# Refining a minibinder against a cupin domain

The target is a cupin domain-containing protein from Alphaproteobacteria.

Target sequence: MDWYERYGERTAADGAEARLVSQYRFAESWAMWEMHPEGAEVVICTDGAITLIQDIDGDQQSIRLTRGEYAINPPGVWHTADVDTEAEALFITAGLGTQHRPRT

Starting binder: SQLIYEIYVDKDGNVKIRSEGDEEIDEEIAEALADILREFKKAMREGKNEREAIQELVRKVLKFFRENLDDVVLVGRFVRQ

Here is the predicted structure of the unmutated complex.
Amino acid sequence: MDWYERYGERTAADGAEARLVSQYRFAESWAMWEMHPEGAEVVICTDGAITLIQDIDGDQQSIRLTRGEYAINPPGVWHTADVDTEAEALFITAGLGTQHRPRT
Amino acid sequence: SQLIYEIYVDKDGNVKIRSEGDEEIDEEIAEALADILREFKKAMREGKNEREAIQELVRKVLKFFRENLDDVVLVGRFVRQ
């Protein structure tokens, strides 16, 4: 079952101001676009490098993050990421209403 | 991707922790992050500007990691798109 679908069910009563902290290690580029409609998401690179890709009105904008750098996914902005070898990142996410779509 | 851990604070203020496999997060670390999340939630409920609340949230998280978690130096540099 999709992690984000279950997050919404677990946290629906917590409201739009609720935030989830999660840390992930990645060995490959993401397969999905994600979008968080209810609030901004913080992405902090903690190891390696991760390239965040945001789709803003049909224009894809890339943000390369190395260890110690962070960026913001604004509410409603579809985003994905490329990872060349390995990366680790910490996310602070407004998870309510999160959606996914295949990258291709 | 491999989930290392997730932490959130529920509506009653309780910390919920989840990890996959054999991964665990230290309870002291989880509670410190939960305190930071509680401060953010309070600021938002009090009507503070979200951008300002997020800036403070990020500052506290980065400071905590620099001081408590490992040898990793997190500079806290915002990268504009």

All structures and binding outcomes described here are computed predictions, and none has been measured.

## 1. p.Tyr5Leu + p.Phe65Asp + p.Phe78Tyr

In the starting binder, the first parent, Tyr5 hydrogen-bonds to target Gln23, Phe65 rests on target Leu90, and Phe78 covers target Tyr70, Ala71 and Ile72. What happens when these aromatics are replaced?

Result: The variant is predicted to bind much more weakly, in a shifted pose. Leu5 keeps only backbone bonding to target Gln23, Asp65 grazes target Thr46, and Tyr78 loses its hold. Lost hydrophobic packing probably contributes.

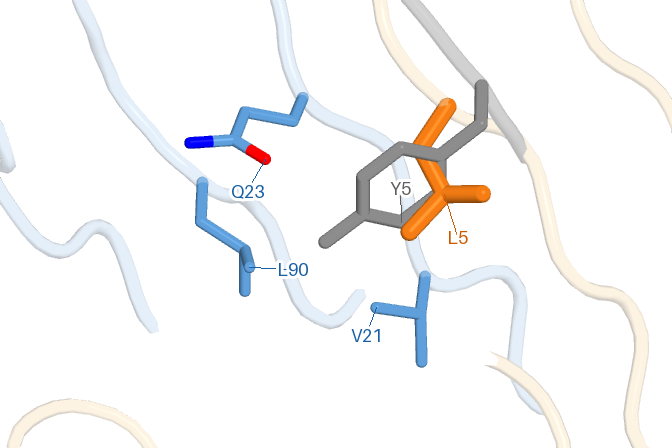
The p.Tyr5Leu replacement, old side chain gray and new orange, with target Val21, Gln23 and Leu90 in blue. Dashes in these pictures mark polar contacts in a single prediction; a bond that most other predictions lack is treated as absent in the text.

## 2. p.Gln2Glu + p.Glu6Ser + p.Arg77Val

Binder Glu6 hydrogen-bonds to target Trp3 and forms a salt bridge with target Arg10. Backbone bonds link Gln2 to target Arg25, and Arg77 to target Gly68 and Tyr70. How does redistributing these charges play out?

Result: Weaker binding is predicted. Glu2 keeps the backbone bond, but Ser6 loses the polar contacts and Val77 disengages. These losses cannot be weighed separately.

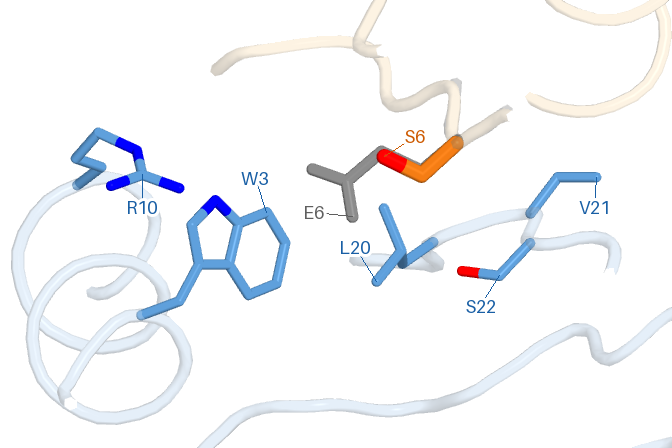
Binder p.Glu6Ser beside target Trp3, Arg10, Leu20 and Ser22.

## 3. p.Leu3Ala + p.Val73Asp + p.Leu74Val

Leu3, on the binder's first strand, leans on target Tyr24. In the binder's tail, Val73 skims target Arg67 and Leu74 meets target Gly68. What comes of shortening both leucines and adding an acid?

Result: This variant is predicted to bind more weakly. Ala3 leaves target Tyr24, Val74 scarcely reaches target Gly68, and Asp73 forms no salt bridge. Reduced packing is a plausible cause.

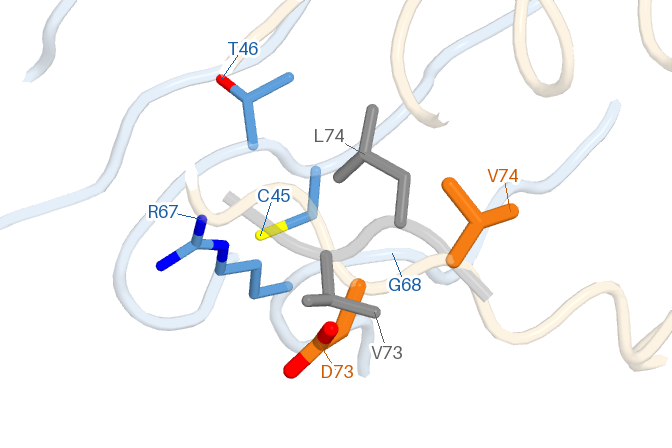
Binder p.Val73Asp + p.Leu74Val near target Arg67 and Gly68.

## 4. p.Leu3Ala + p.Glu6His + p.Arg77Ser

Binder Leu3 contacts target Tyr24, Glu6 pairs with target Arg10, and Arg77 bonds to the target backbone. Does a ring at position 6 work alongside smaller residues elsewhere?

Result: The pose moves, and predicted binding is far weaker. Ala3 still meets target Tyr24, Ser77 detaches, and His6 lies against target Trp3, Leu20, Ser22 and Tyr24. Accommodating the ring may displace the binder.

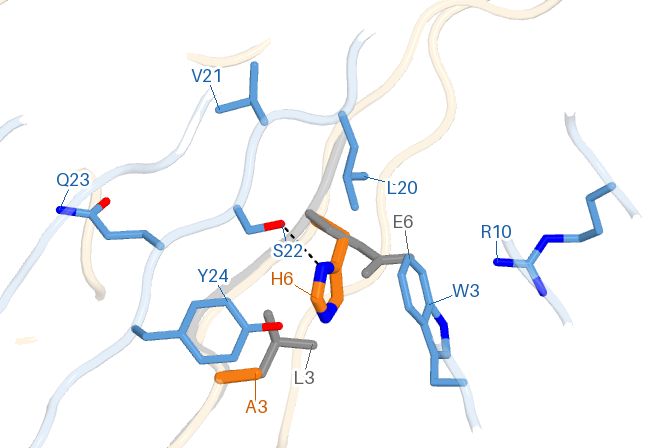
Binder p.Leu3Ala + p.Glu6His with target Trp3, Leu20, Ser22 and Tyr24.

## 5. p.Tyr8Leu + p.Leu33Ala + p.Val72Glu

Binder Tyr8 sits against target Thr11 and Leu20, while Leu33 and Val72 brush target Val21 and Arg67, respectively. How do less bulk and another negative charge fare?

Result: The design is expected to bind more weakly. Glu72 gains a salt bridge to target Arg67, but Leu8 loses target Thr11, and binder Glu50 loses its bridge to target Arg19. The tyrosine may help seat the wider interface.

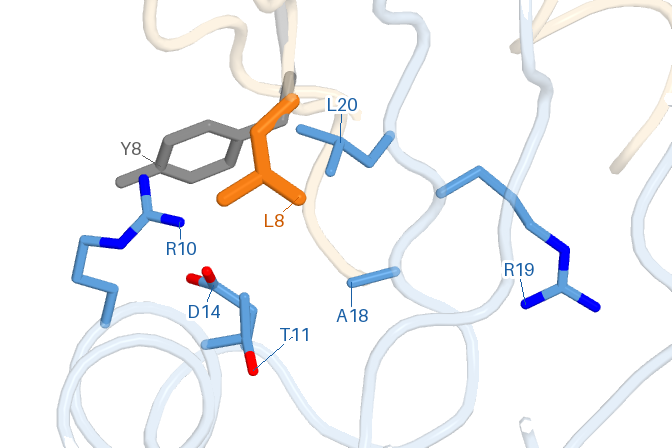
Binder p.Tyr8Leu among target Thr11, Asp14, Arg19 and Leu20.

## 6. p.Lys41Ala + p.Arg45Gln + p.Gln81Ser

Lys41 and Arg45, on the binder's first helix, both touch target Glu17, and Gln81 grazes target Gln61 and Ile63. What if both positive charges go?

Result: Much weaker binding is predicted, with no reliable placement of the binder. Removing positive charge beside an acidic residue could be responsible, but there are no dependable contacts to check.

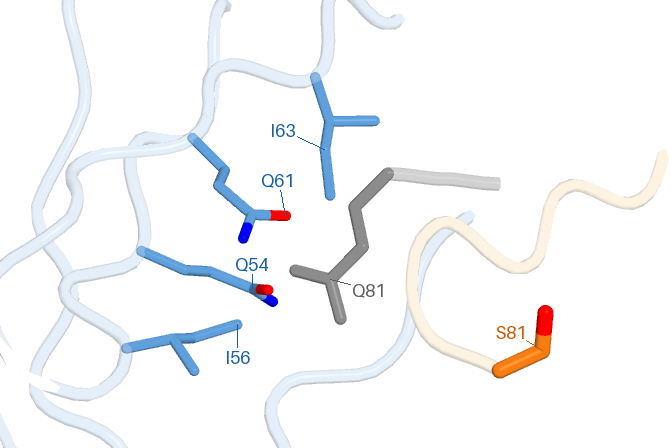
Binder p.Gln81Ser, overlaid on the parent's pose, near target Gln61 and Ile63.

## 7. p.Tyr5Thr + p.Glu6Phe + p.Arg77Ile

Binder Tyr5 engages target Gln23, Glu6 engages target Trp3 and Arg10, and Arg77 bonds to target Gly68 and Tyr70. Can the aromatic ring move one step along the strand?

Result: The variant is predicted to bind far more weakly, and its pose is uncertain. Neighboring strand residues point opposite ways, so Phe6 probably cannot stand in for Tyr5.

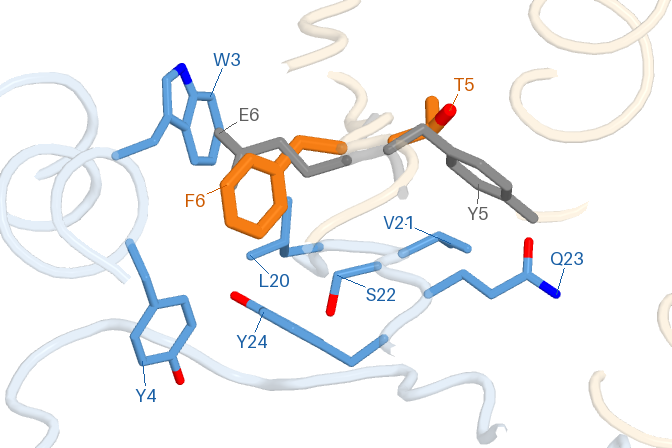
Binder p.Tyr5Thr + p.Glu6Phe with target Trp3, Ser22 and Gln23.

## 8. p.Gln2Glu + p.Phe65Met + p.Arg77Ser

Binder Gln2 bonds to the backbone of target Arg25, Phe65 touches target Leu90, and Arg77 ties the tail to target Gly68 and Tyr70. What do an acid, a flexible hydrophobic residue and a serine do here?

Result: This variant is predicted to bind more tightly and becomes the parent. Glu2 adds a salt bridge to target Arg25, Met65 settles on target Ile44, and Ser77 makes no lasting contact. Charge pairing and nonpolar packing may outweigh the lost tail bonds.

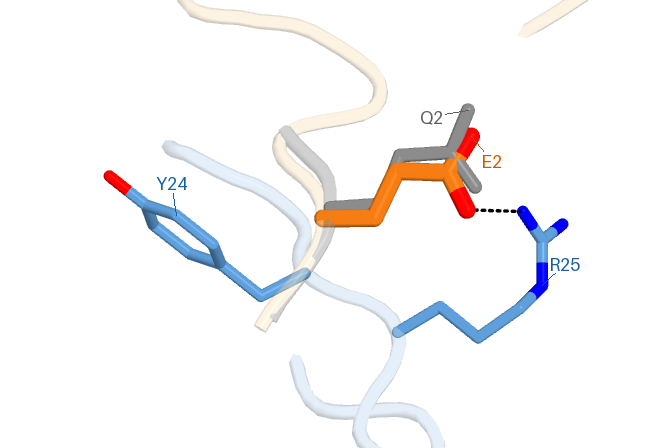
Binder p.Gln2Glu beside target Tyr24 and Arg25.

## 9. p.Ile4Leu + p.Leu74Ser + p.Gly76Arg

Binder Ile4 lies along target Gln23, Tyr24 and Arg25, while Leu74 and Gly76 now lack stable partners. What follows from moving a side-chain branch and making the tail more polar?

Result: Tighter binding is predicted, and all three replacements carry forward. Leu4 keeps the backbone bond to target Gln23 and contacts target Tyr24 and Glu88. Ser74 and Arg76 remain free, which suggests a better fit at position 4 without proving it.

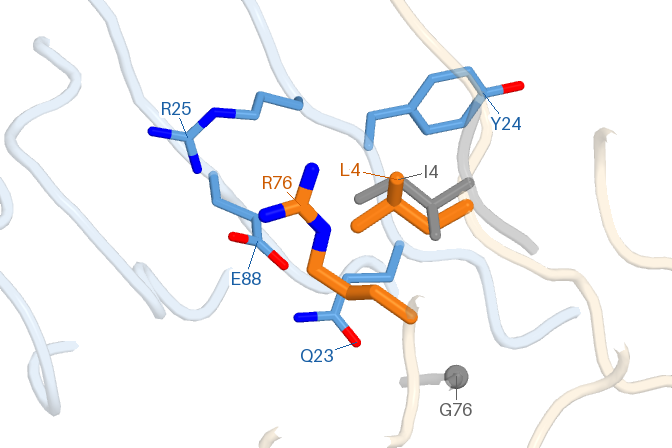
Binder p.Ile4Leu + p.Gly76Arg with target Gln23, Tyr24, Arg25 and Glu88.

## 10. p.Leu3His + p.Glu6Phe + p.Leu69Lys

Binder Leu3 touches target Tyr24, Glu6 contacts target Arg10 and Leu20, and Leu69 skims target Arg67. Is there room for more rings on the strand?

Result: The design is predicted to bind much more weakly and cannot be placed with confidence. Together with variants 4 and 7, this suggests that position 6 accommodates rings poorly.

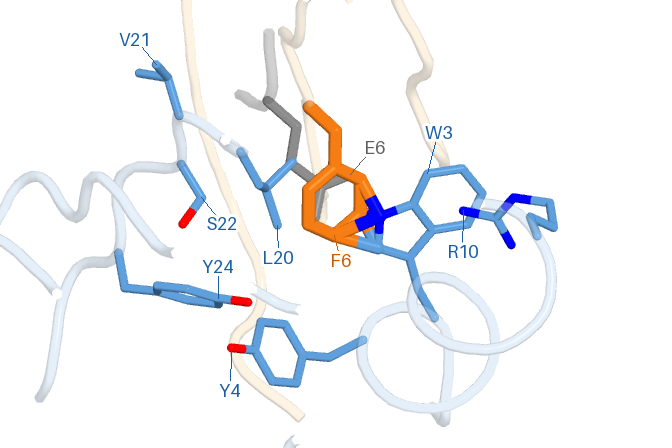
Binder p.Glu6Phe among target Trp3, Arg10, Leu20 and Tyr24.

## 11. p.Glu20Gln + p.Met44His + p.Val58Leu

Binder Glu20 grazes target Met1, and Met44 meets target Glu17. Val58, on the binder's second helix, rests on target Val42 and Tyr70. How are these modest changes received?

Result: Predicted binding is weaker. Gln20 is free and His44 retains its partner, but Leu58 loses target Val42. Binder Leu62 leaves target Ile44 as Val61 gains target Ile92, so the longer leucine may reseat the helix.

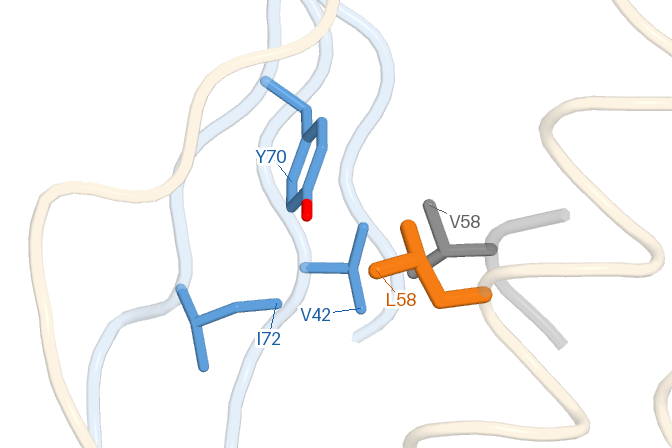
Binder p.Val58Leu with target Val42, Tyr70 and Ile72.

## 12. p.Glu2Arg + p.Tyr8Phe + p.Glu50Val

In this parent, Glu2 bonds to the backbone of target Arg25, Tyr8 hydrogen-bonds to target Asp14, and Glu50 pairs with target Arg19. What happens without these acids and the hydroxyl?

Result: Binding is predicted to be far weaker, and no trustworthy pose emerges. Arg2 may repel target Arg25, while Phe8 and Val50 lack the groups needed for the old polar bonds.

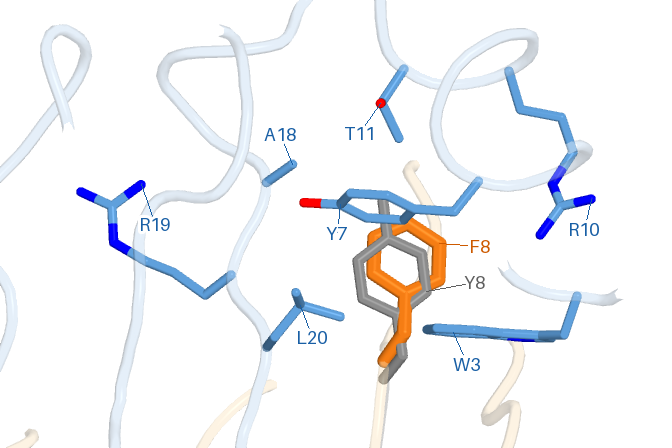
Binder p.Tyr8Phe near target Thr11, Arg19 and Leu20.

## 13. p.Ile7Thr + p.Tyr8Phe + p.Arg76Lys

Binder Ile7 pairs its backbone with target Val21, Tyr8 contacts target Thr11, Asp14 and Leu20, and Arg76 is unengaged. How does Phe8 fare with the acids retained?

Result: The variant is predicted to bind much more weakly. Thr7 keeps the pairing and Lys76 reaches target Arg64, Glu69 and Tyr70, but Phe8 retains only target Leu20. The missing hydroxyl is a likely contributor, though a polar Thr7 could also unsettle the binder.

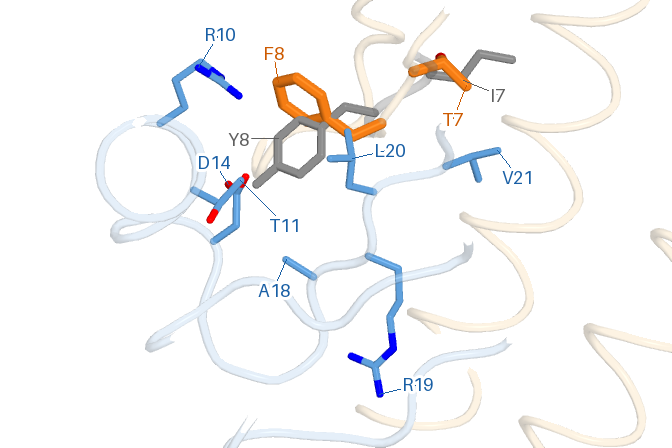
Binder p.Ile7Thr + p.Tyr8Phe with target Thr11, Asp14, Leu20 and Val21.

## 14. p.Glu6Thr + p.Asn14Lys + p.Lys41Gln

Binder Glu6 bridges to target Arg10 and touches target Leu20, Asn14 has no regular partner, and Lys41 only grazes target Glu17. What does trading that salt bridge for a compact side chain bring?

Result: The design is predicted to bind more tightly and becomes the parent. Thr6 fits against target Leu20 and Ser22, Gln41 meets target Glu17, and Lys14 stays free. Binder Glu2 regains its bridge to target Arg25. Threonine favors strands more than serine does, which may explain the contrast with variant 2, although the accompanying replacements differ.

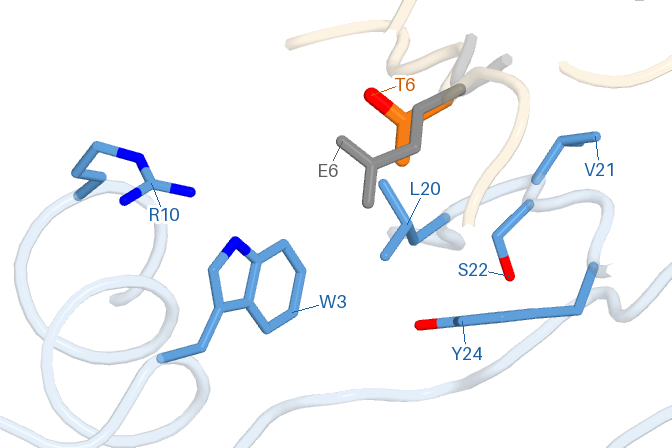
Binder p.Glu6Thr beside target Arg10, Leu20 and Ser22.

## 15. p.Ile54Ala + p.Val61Ile + p.Arg80Pro

Binder Ile54 covers target Ala40 and Val42, Val61 touches target Ile44, and Arg80 is free. Can bulk be shifted along the second helix?

Result: Far weaker binding is predicted. Ile61 adds target Leu90, but Ala54 touches only target Ile72, and binder Glu2 loses its salt bridge. Extra bulk at position 61 probably cannot fill the space left at 54.

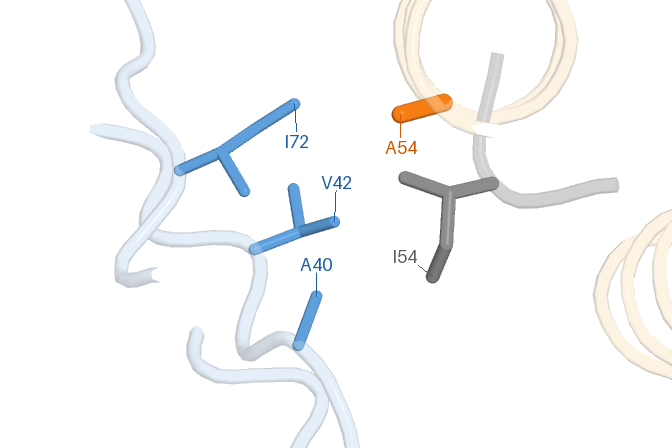
Binder p.Ile54Ala with target Ala40, Val42 and Ile72.

## 16. p.Glu2Lys + p.Phe40Leu + p.Glu50Leu

Binder Glu2 pairs with target Arg25, while Phe40 and Glu50 hold target Arg19 through packing and a salt bridge. How do these arginines respond to new neighbors?

Result: The variant is expected to bind much more weakly, with its position unresolved. As in variant 12, lost charge complementarity is a likely reason, though neither acid is tested alone.

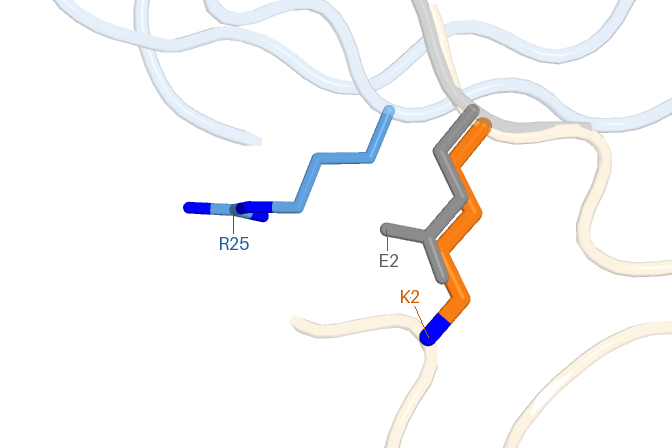
Binder p.Glu2Lys with target Arg25.

## 17. p.Glu2Tyr + p.Val58Tyr + p.Arg76Tyr

Target Arg25 pairs with binder Glu2 but also lies near the like-charged binder Arg76. Binder Val58 contacts target Val42 and Tyr70. What if all three binder residues become tyrosine?

Result: The prediction is much weaker binding, without a credible pose. Any relief from repulsion may be outweighed by losing the salt bridge and crowding position 58.

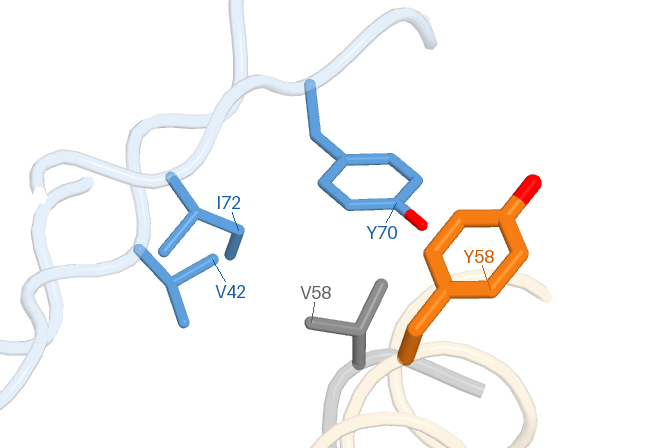
Binder p.Val58Tyr, overlaid on the parent's pose, with target Val42, Tyr70 and Ile72.

## 18. p.Tyr5Trp + p.Val9Asn + p.Val75Arg

Binder Tyr5 hydrogen-bonds to target Gln23, while Val9 and Val75 brush target Arg19 and Glu88, respectively. What do a larger ring and more polar side chains offer?

Result: This variant is predicted to bind far more weakly. Trp5 adds packing against target Val21 and Leu90 but loses the side-chain hydrogen bond. Asn9 bonds through its backbone to target Tyr7 and Arg10, while binder Tyr8 loses target Thr11 and its bond to target Asp14. The new contacts seem to come at the expense of the strand's original fit.

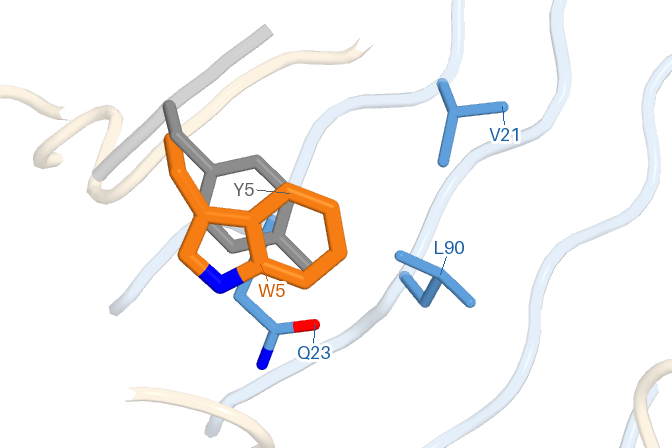
Binder p.Tyr5Trp beside target Val21, Gln23 and Leu90.

## What the predictions favor

The best design is variant 14, predicted to bind much more tightly than the starting binder, with a confidently modelled interface. It carries p.Gln2Glu + p.Ile4Leu + p.Glu6Thr + p.Asn14Lys + p.Lys41Gln + p.Phe65Met + p.Leu74Ser + p.Gly76Arg + p.Arg77Ser.

Final binder: SELLYTIYVDKDGKVKIRSEGDEEIDEEIAEALADILREFQKAMREGKNEREAIQELVRKVLKFMRENLDDVVSVRSFVRQ

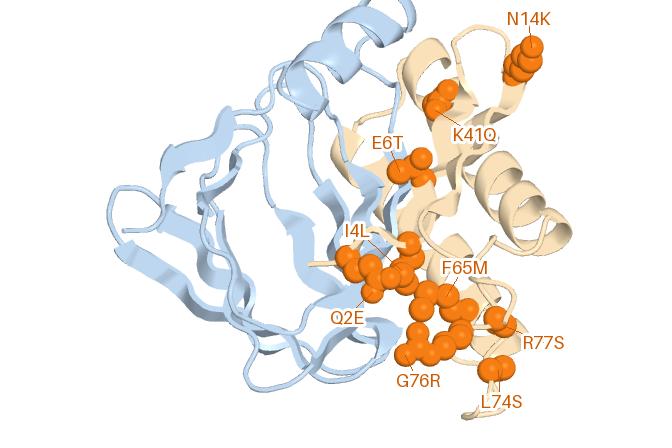
The final complex, with the target pale blue, the binder pale orange and side chains changed from the start as orange spheres.

Because replacements always came in groups, individual preferences are inferences. The predictions favor a binder strand whose backbone pairs with target Val21, Gln23 and Arg25. Along it, they favor leucines at positions 3 and 4, compact threonine at 6, and tyrosines at 5 and 8 that hydrogen-bond to target Gln23 and Asp14.

They also favor complementary charges: binder Glu2, Glu50 and Arg45 opposite target Arg25, Arg19 and Glu17, respectively. On the binder's second helix, medium-sized hydrophobic residues (Ile54, Leu57, Val58, Val61, Leu62 and Met65) cover the target patch formed by Val42, Ile44, Tyr70 and Ile92. The tail's original backbone bonds appear dispensable.

The predictions argue against rings at binder position 6, positive charge at 2, loss of the acid at 50, less bulk at 54, more bulk at 58, an acid at 65, and replacing Tyr5 or Tyr8.